The target was an XRE family transcriptional regulator from the Bacillus cereus group, or possibly one domain of that protein. Its site centred on the end of a helix near the N-terminus and the loop that followed.

Target sequence: MAKLNTQRAKQIRLQLGYSQEEVAKHLECTKGSYCQMELGYRQPSLEKLGRLSKLYKVSTDELLEIS

Starting nanobody (VHH, 126 residues): EVQLLESGGGLVQAGDSLRLSCAASGRTFSMMAMGWFRQAPGKEREFVAAITAVKGRTYYADSVKGRFTISRDNAKNTVYLQMNSLKPEDTAIYYCAALNYVEPIPGGYEIEVDYWGQGTQVTVSS

Predicted complex (target, then binder):
């Protein structure tokens, strides 16, 4: 089962210097919604995952955790 | 696979200024958070300053705030540390680092280093 790799997503965001609010704006969702994705309480839609991959300039494979 | 080469260290007098440079090679520099650390004789390596990749946010240890400035030049794959009003306490080996992340937390920063440079000696005499 694939889900957002929350540790990797947070690491990339911090490495690039984005706030959660800035990422949420790019994903066209609320800051709270992105915060919950990064904490693992919510999964991004396929569209939001694609937007995150574009913003962070990494493949979706790098953003996903397969268990 | 990332190589970091520091330069600009030397012997200076208290109150002087010095600029350190760190040239990076290998992976895309423009996507890497970068930092400076230092290690004085007999002490643990300590954080000095960091700069994030895209947004260019800067973070500083309390001991250097207002005196040191970190900056980056993505065209030259180089990060700088401008050190003003140097004190004997600033004497240390200064290491450039490529960071997996840097995050402000209560009382400091949580930092994970990916690659270390070789270090450059800075000596500040009174």
């Amino acid at each position: 089962m694939a889900k957002l790799n929350t540790q990797r997503a947070k690491q990339i965001r911090l490495q690039l210097g984005y706030s959660q609010e800035e990422v949420a704006k790019h994903l066209e969702c609320t800051k709270g919604s992105y915060c919950q994705m990064e904490l693992g309480y919510r999964q991004p839609s396929l569209e939001k995952l694609g937007r995150l991959s574009k913003l962070y300039k990494v493949s979706t494979d790098e953003l996903l955790e397969i268990s | 696979e990332v190589q970091l080469l520091e330069s600009g260290g030397g012997l200076v007098q208290a109150g002087d200024s010095l600029r350190l440079s760190c040239a990076a090679s290998g992976r895309t520099f423009s996507m890497m958070a970068m930092g400076w650390f230092r290690q004085a004789p007999g002490k643990e390596r300590e954080f000095v300053a960091a700069i994030t990749a895209v947004k260019g946010r800067t973070y500083y240890a309390d001991s250097v705030k207002g005196r040191f400035t970190i900056s980056r030049d993505n065209a030259k794959n180089t990060v700088y540390l401008q050190m003003n009003s140097l004190k004997p306490e600033d004497t240390a080996i200064y290491y450039c680092a490529a960071l997996n992340y840097v995050e402000p937390i209560p009382g400091g920063y949580e930092i994970e280093v990916d690659y270390w440079g070789q270090g450059t000696q800075v000596t500040v005499s009174s």

Numbering runs sequentially along each chain and follows no antibody scheme. All structures and binding outcomes were computed predictions, with no experimental measurements behind them.

In the starting model, the binder's CDR2 formed backbone hydrogen bonds with target Q15 and L16 and salt bridges with target E22. CDR3 met the helical target residues K10, Q11, L14 and Q15, while CDR1 rested against target Q15, L16 and K57. Each mutant was built from the running best and compared with it.

After M32D+V54W, the binder was predicted to bind much more loosely. Binder M32 had only grazed target Q15, while V54 had lain against target L16 and shared a backbone hydrogen bond with it. The mutant could not be placed reliably on the target, so neither mutation could be singled out. The starting design remained the running best.

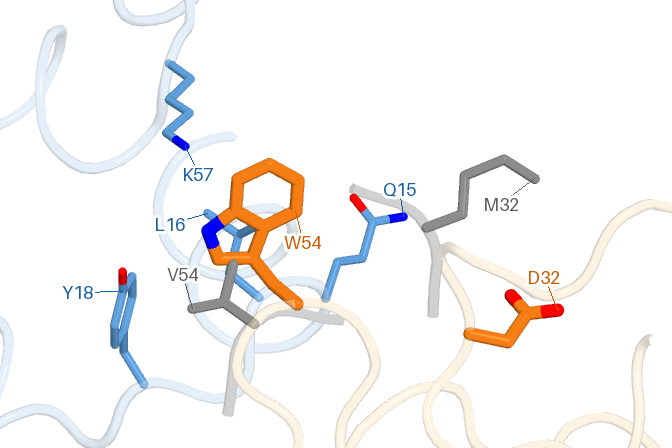
M32D+V54W near target Q15, L16, Y18 and K57, with old side chains in gray, new ones in orange and target residues in blue. In every panel, a dashed line is a polar contact in that particular model; the text goes by what most predictions agree on, which may be fewer bonds.

The predicted change for E112K was an increase in binding. Binder E112, in CDR3, had made marginal contact with target Q11, and the lysine had no persistent partner on the target. The contacts therefore did not explain the benefit of this charge reversal. E112K was carried forward.

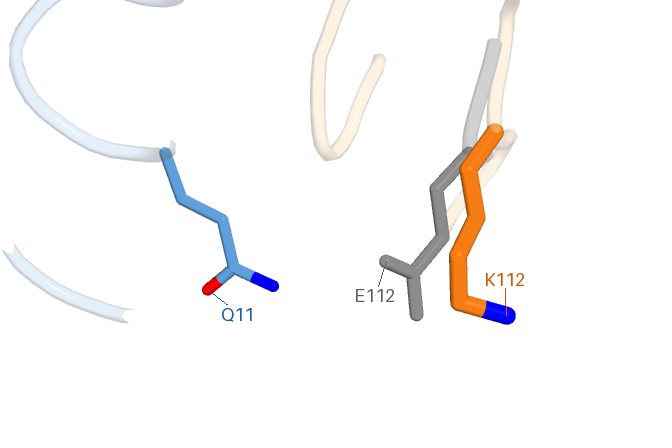
The E112K mutation, shown with target Q11.

For the K55L mutant, the modelled strength of binding shrank. Leucine at this CDR2 position preserved the backbone hydrogen bond to target L16 and the packing against G17 and Y18, but it could not replace the lysine's salt bridge to target E22. Losing that charge pair was the likely cost, and K55 was retained.

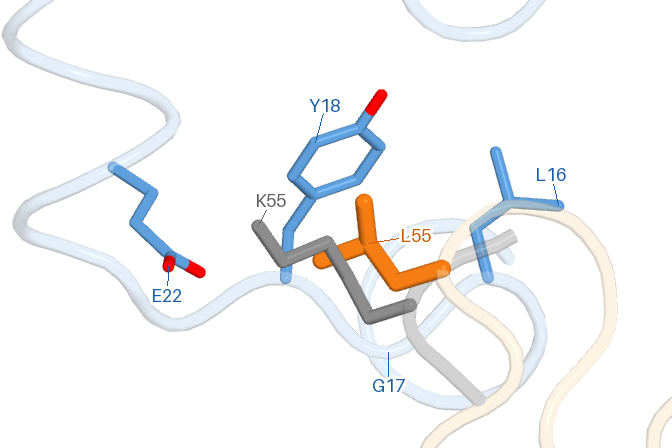
Binder mutation K55L beside target L16, G17, Y18 and E22.

Adding M32D+V54W to the running best, which now contained E112K, was expected to make binding tighter. Binder W54 kept the backbone hydrogen bond and packing with target L16, and its larger ring also reached target Y56 and K57. Binder D32 brushed target Q15, whereas M32 had made no lasting contact in this background. Elsewhere, binder M31 lost its packing against target K57, and binder A33 its packing against target Q15.

The broader tryptophan surface plausibly outweighed these losses, although the two mutations were not separated. The contacts did not reveal why the same pair had fared so differently without E112K. Both mutations joined the running best.

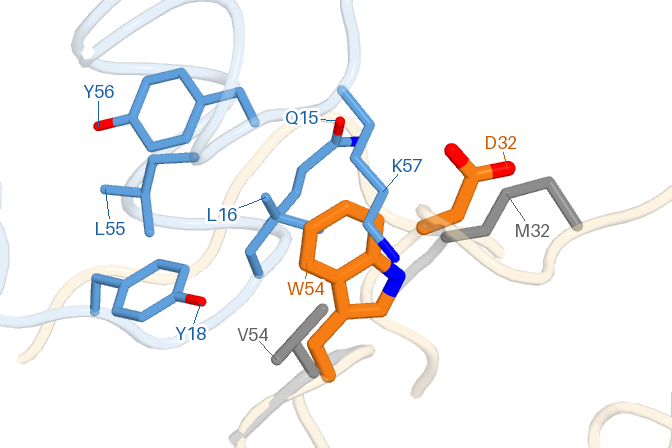
M32D+V54W with target Q15, L16, Y18, L55, Y56 and K57.

Due to D32F, the predicted interaction was undermined. Phenylalanine, like aspartate, only skimmed target Q15, and binder N100 gained packing against target Q11. These contacts did not account for the decline, though the aromatic ring evidently found little target surface to cover. D32 was kept.

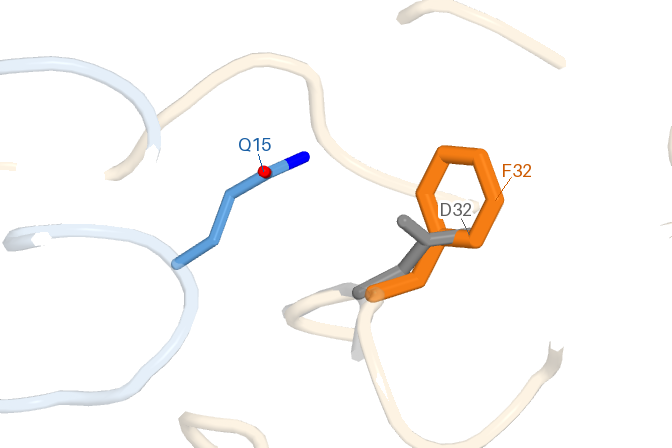
The D32F mutation, shown with target Q15.

After R57L+N100Q, predicted binding was far looser. Binder R57 had formed a hydrogen bond to the backbone of target G17 and a salt bridge with E22. In the running best, binder N100 hydrogen-bonded to target Q11 and, through its backbone, to Q15. The mutant had no dependable binding orientation. A leucine side chain can supply neither of the arginine's polar interactions, and the longer glutamine may have misplaced its amide, but their shares of the loss were unresolved. Neither was adopted.

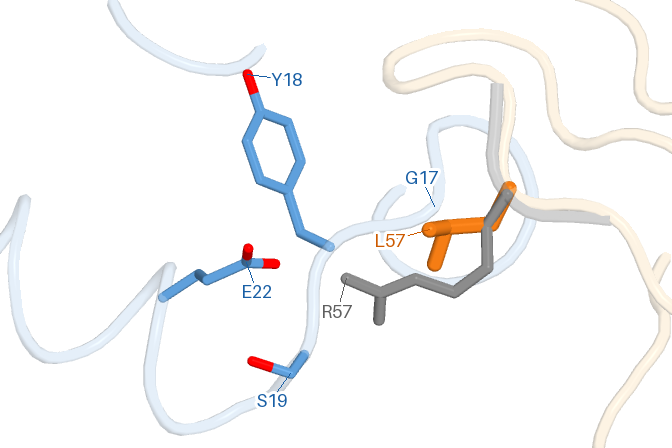
R57L, with the mutant overlaid on the earlier design's pose, near target G17, Y18, S19 and E22.

The computed effect of A53F was a large decrease in binding. Binder A53 had nestled against target L16 while its backbone bonded to that of target Q15. No convincing complex emerged with phenylalanine. Such close approach of two main chains probably left too little room for a ring, and the alanine stayed.

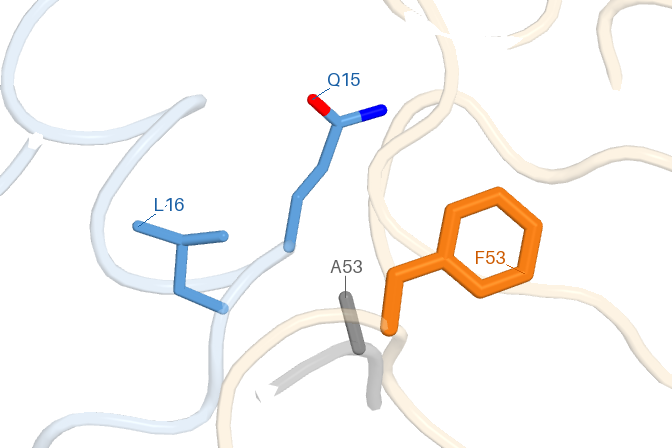
A53F superimposed on the earlier design's pose, with target Q15 and L16.

For the M31R mutant, the predicted strength of binding grew greatly. Binder M31 had leaned on target L16, whereas arginine formed a hydrogen bond to the backbone of target Y56. Its long side chain ends in hydrogen-bond donors well suited to an exposed carbonyl near a helix end, which may have anchored CDR1 more precisely than methionine packing had. This mutant became the running best.

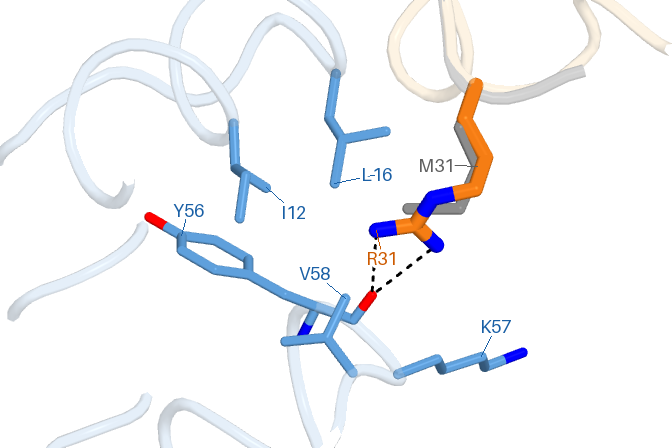
M31R among target I12, L16, Y56, K57 and V58.

Introducing E103F was expected to make binding much weaker. Binder E103, in CDR3, had formed a salt bridge with target K10 while lying against L14, and the mutant yielded no trustworthy placement. Phenylalanine could in principle cover a leucine but has no negative charge to offer a lysine, suggesting that hydrophobic contact was insufficient here. The mutation was discarded.

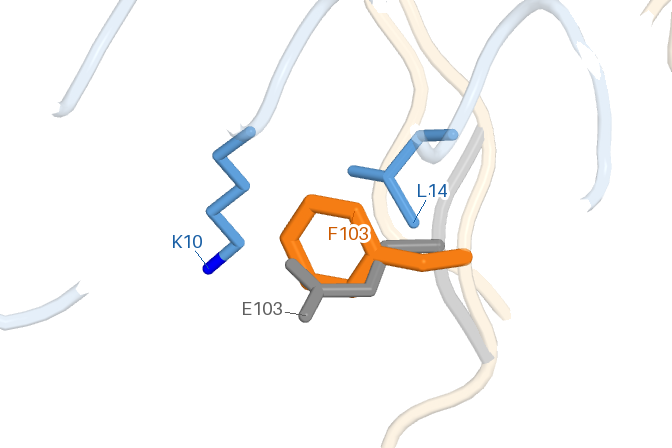
E103F overlaid on the earlier design's pose, with target K10 and L14.

With T52Q, the modelled interaction was severely undermined. Binder T52 had sat against target G17, where the absence of a side chain allows close approach to the loop. The mutant's position on the target was uncertain. The longer glutamine may have crowded this spot and disturbed the neighbouring CDR2 backbone bonds. T52 was retained.

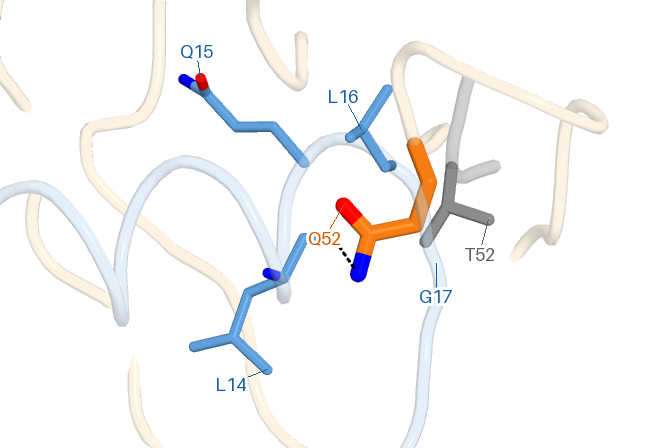
T52Q beside target L14, Q15, L16 and G17.

After W54L+N100R, the binder was predicted to hold the target far more loosely. Binder L54 kept the backbone bond to target L16 and the packing against L16 and K57, but no longer reached Y56. Binder R100 kept its backbone bond to target Q15, but merely rested against Q11 where asparagine had formed a hydrogen bond. Either loss, or both, could have contributed, and the running best was unchanged.

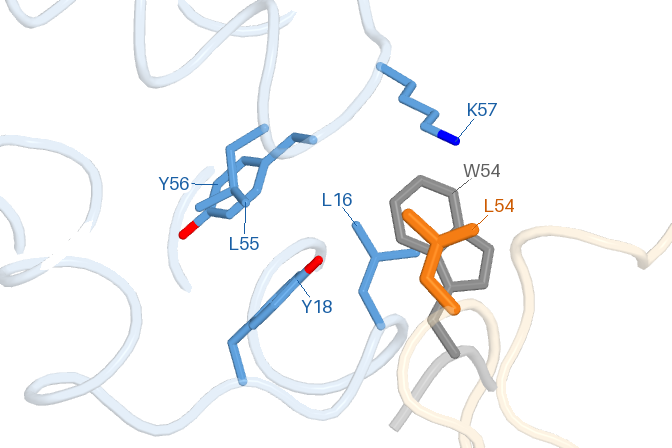
W54L with target L16, Y18, L55, Y56 and K57.

The predicted change for N100K was a decrease in binding. The binder's backbone hydrogen bond to target Q15 survived, but the bond to target Q11 disappeared. This single mutation suggested that the short asparagine amide fitted Q11 better than a long, charged side chain did, consistent with the contact lost by arginine. N100 was kept.

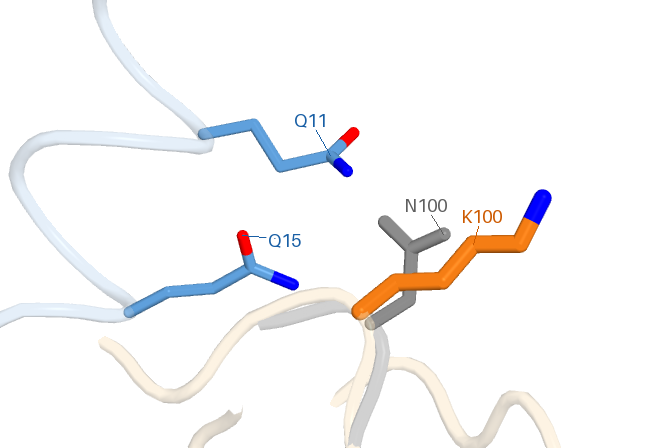
N100K alongside target Q11 and Q15.

For the D32P mutant, the computed strength of binding fell sharply. Binder D32 had touched target Q15 only lightly, so direct contact hardly explained why the mutant lacked a well-defined bound arrangement. Proline restricts the backbone and removes its amide hydrogen, and it may have distorted CDR1 next to R31. It was not carried forward.

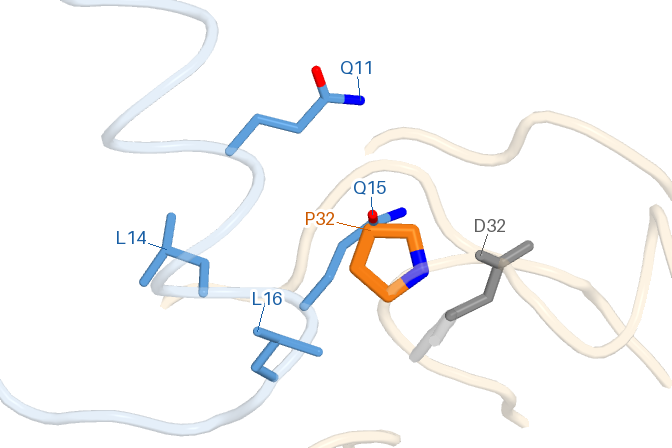
D32P superimposed on the earlier design's pose, with target Q11, L14, Q15 and L16.

Adding R31T+E103Q was expected to weaken binding greatly. Binder R31 had bonded to the backbone of target Y56, and binder E103 had paired with target K10 and contacted L14. No reliable complex was obtained. Threonine was probably too short for the first role and glutamine lacked the charge for the second, but their effects could not be separated. Both were dropped.

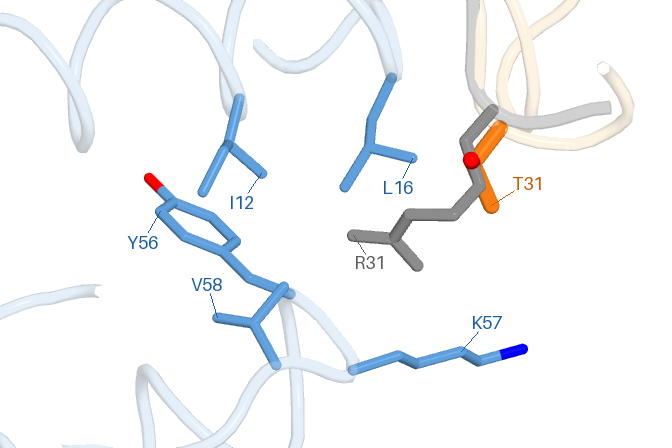
R31T among target I12, L16, Y56, K57 and V58.

Due to R31Y, the predicted interaction was substantially weakened. The hydrogen bond to the backbone of target Y56 was lost, and tyrosine made only glancing contacts with target Q15, L16, Y56 and K57. Its rigid ring apparently could not deliver a donor where the flexible arginine had, so size alone seemed inadequate. R31 remained.

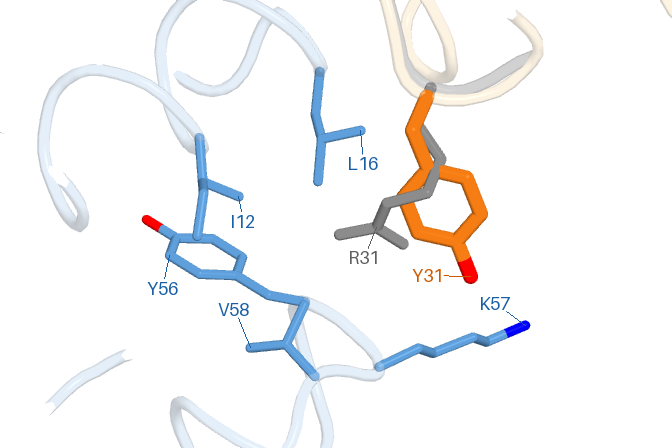
R31Y among target I12, L16, Y56, K57 and V58.

After L99M, the binder was predicted to bind more loosely. Both residues at this CDR3 position made the same backbone hydrogen bond to target Q15, leaving the difference unexplained by contacts. The branched leucine may have supported the loop's shape better, and it was retained.

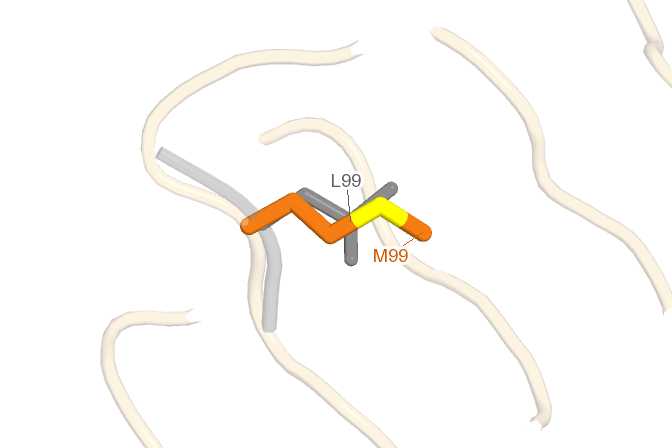
Close-up of the binder mutation L99M.

The best design overall carried M31R+D32 in CDR1, W54 in CDR2 and K112 in CDR3, making it the M31R+M32D+V54W+E112K mutant of the starting nanobody. It was predicted to bind far better than the start, and its interface was modelled with confidence.

Final sequence: EVQLLESGGGLVQAGDSLRLSCAASGRTFSRDAMGWFRQAPGKEREFVAAITAWKGRTYYADSVKGRFTISRDNAKNTVYLQMNSLKPEDTAIYYCAALNYVEPIPGGYEIKVDYWGQGTQVTVSS

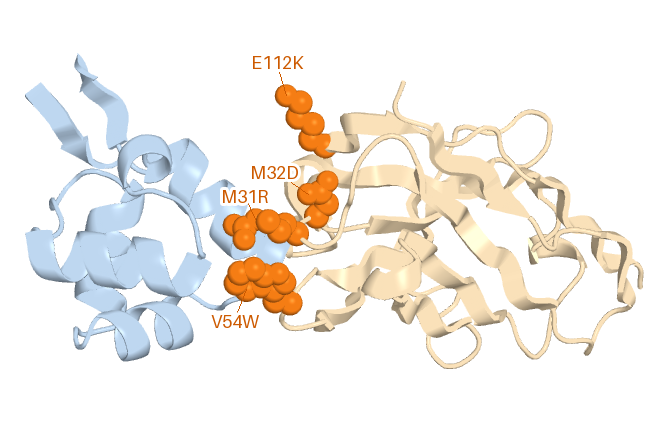
The whole final complex, with the target in pale blue, the binder in pale orange and the side chains that differ from the start as orange spheres.

The predictions favored a binder whose CDR2 main chain, at positions 53 to 55, hydrogen-bonded to the backbone of target Q15 and L16. Small side chains at binder T52 and A53 suited this close approach, and positive ones at K55 and R57 paired with target E22. A large aromatic residue at binder position 54 spanned target L16, Y56 and K57, although its contribution was never isolated.

Around this core, the models preferred a long hydrogen-bond donor at binder R31 for the backbone of target Y56, a short amide at binder N100 for target Q11, and an acid at binder E103 for target K10. Binder Y101 and E103 covered target L14, while the backbones of binder L99 and N100 held target Q15. Lysine at binder position 112, leucine at 99 and aspartate at 32 were preferred for reasons the contacts did not establish.

The predictions argued against adding bulk at binder positions 52 and 53, replacing salt-bridging residues with hydrophobic ones, lengthening residue 100, and placing tyrosine at 31 or proline or phenylalanine at 32. They also favored judging mutations in context, since a pair that was disfavored in one background was beneficial in another.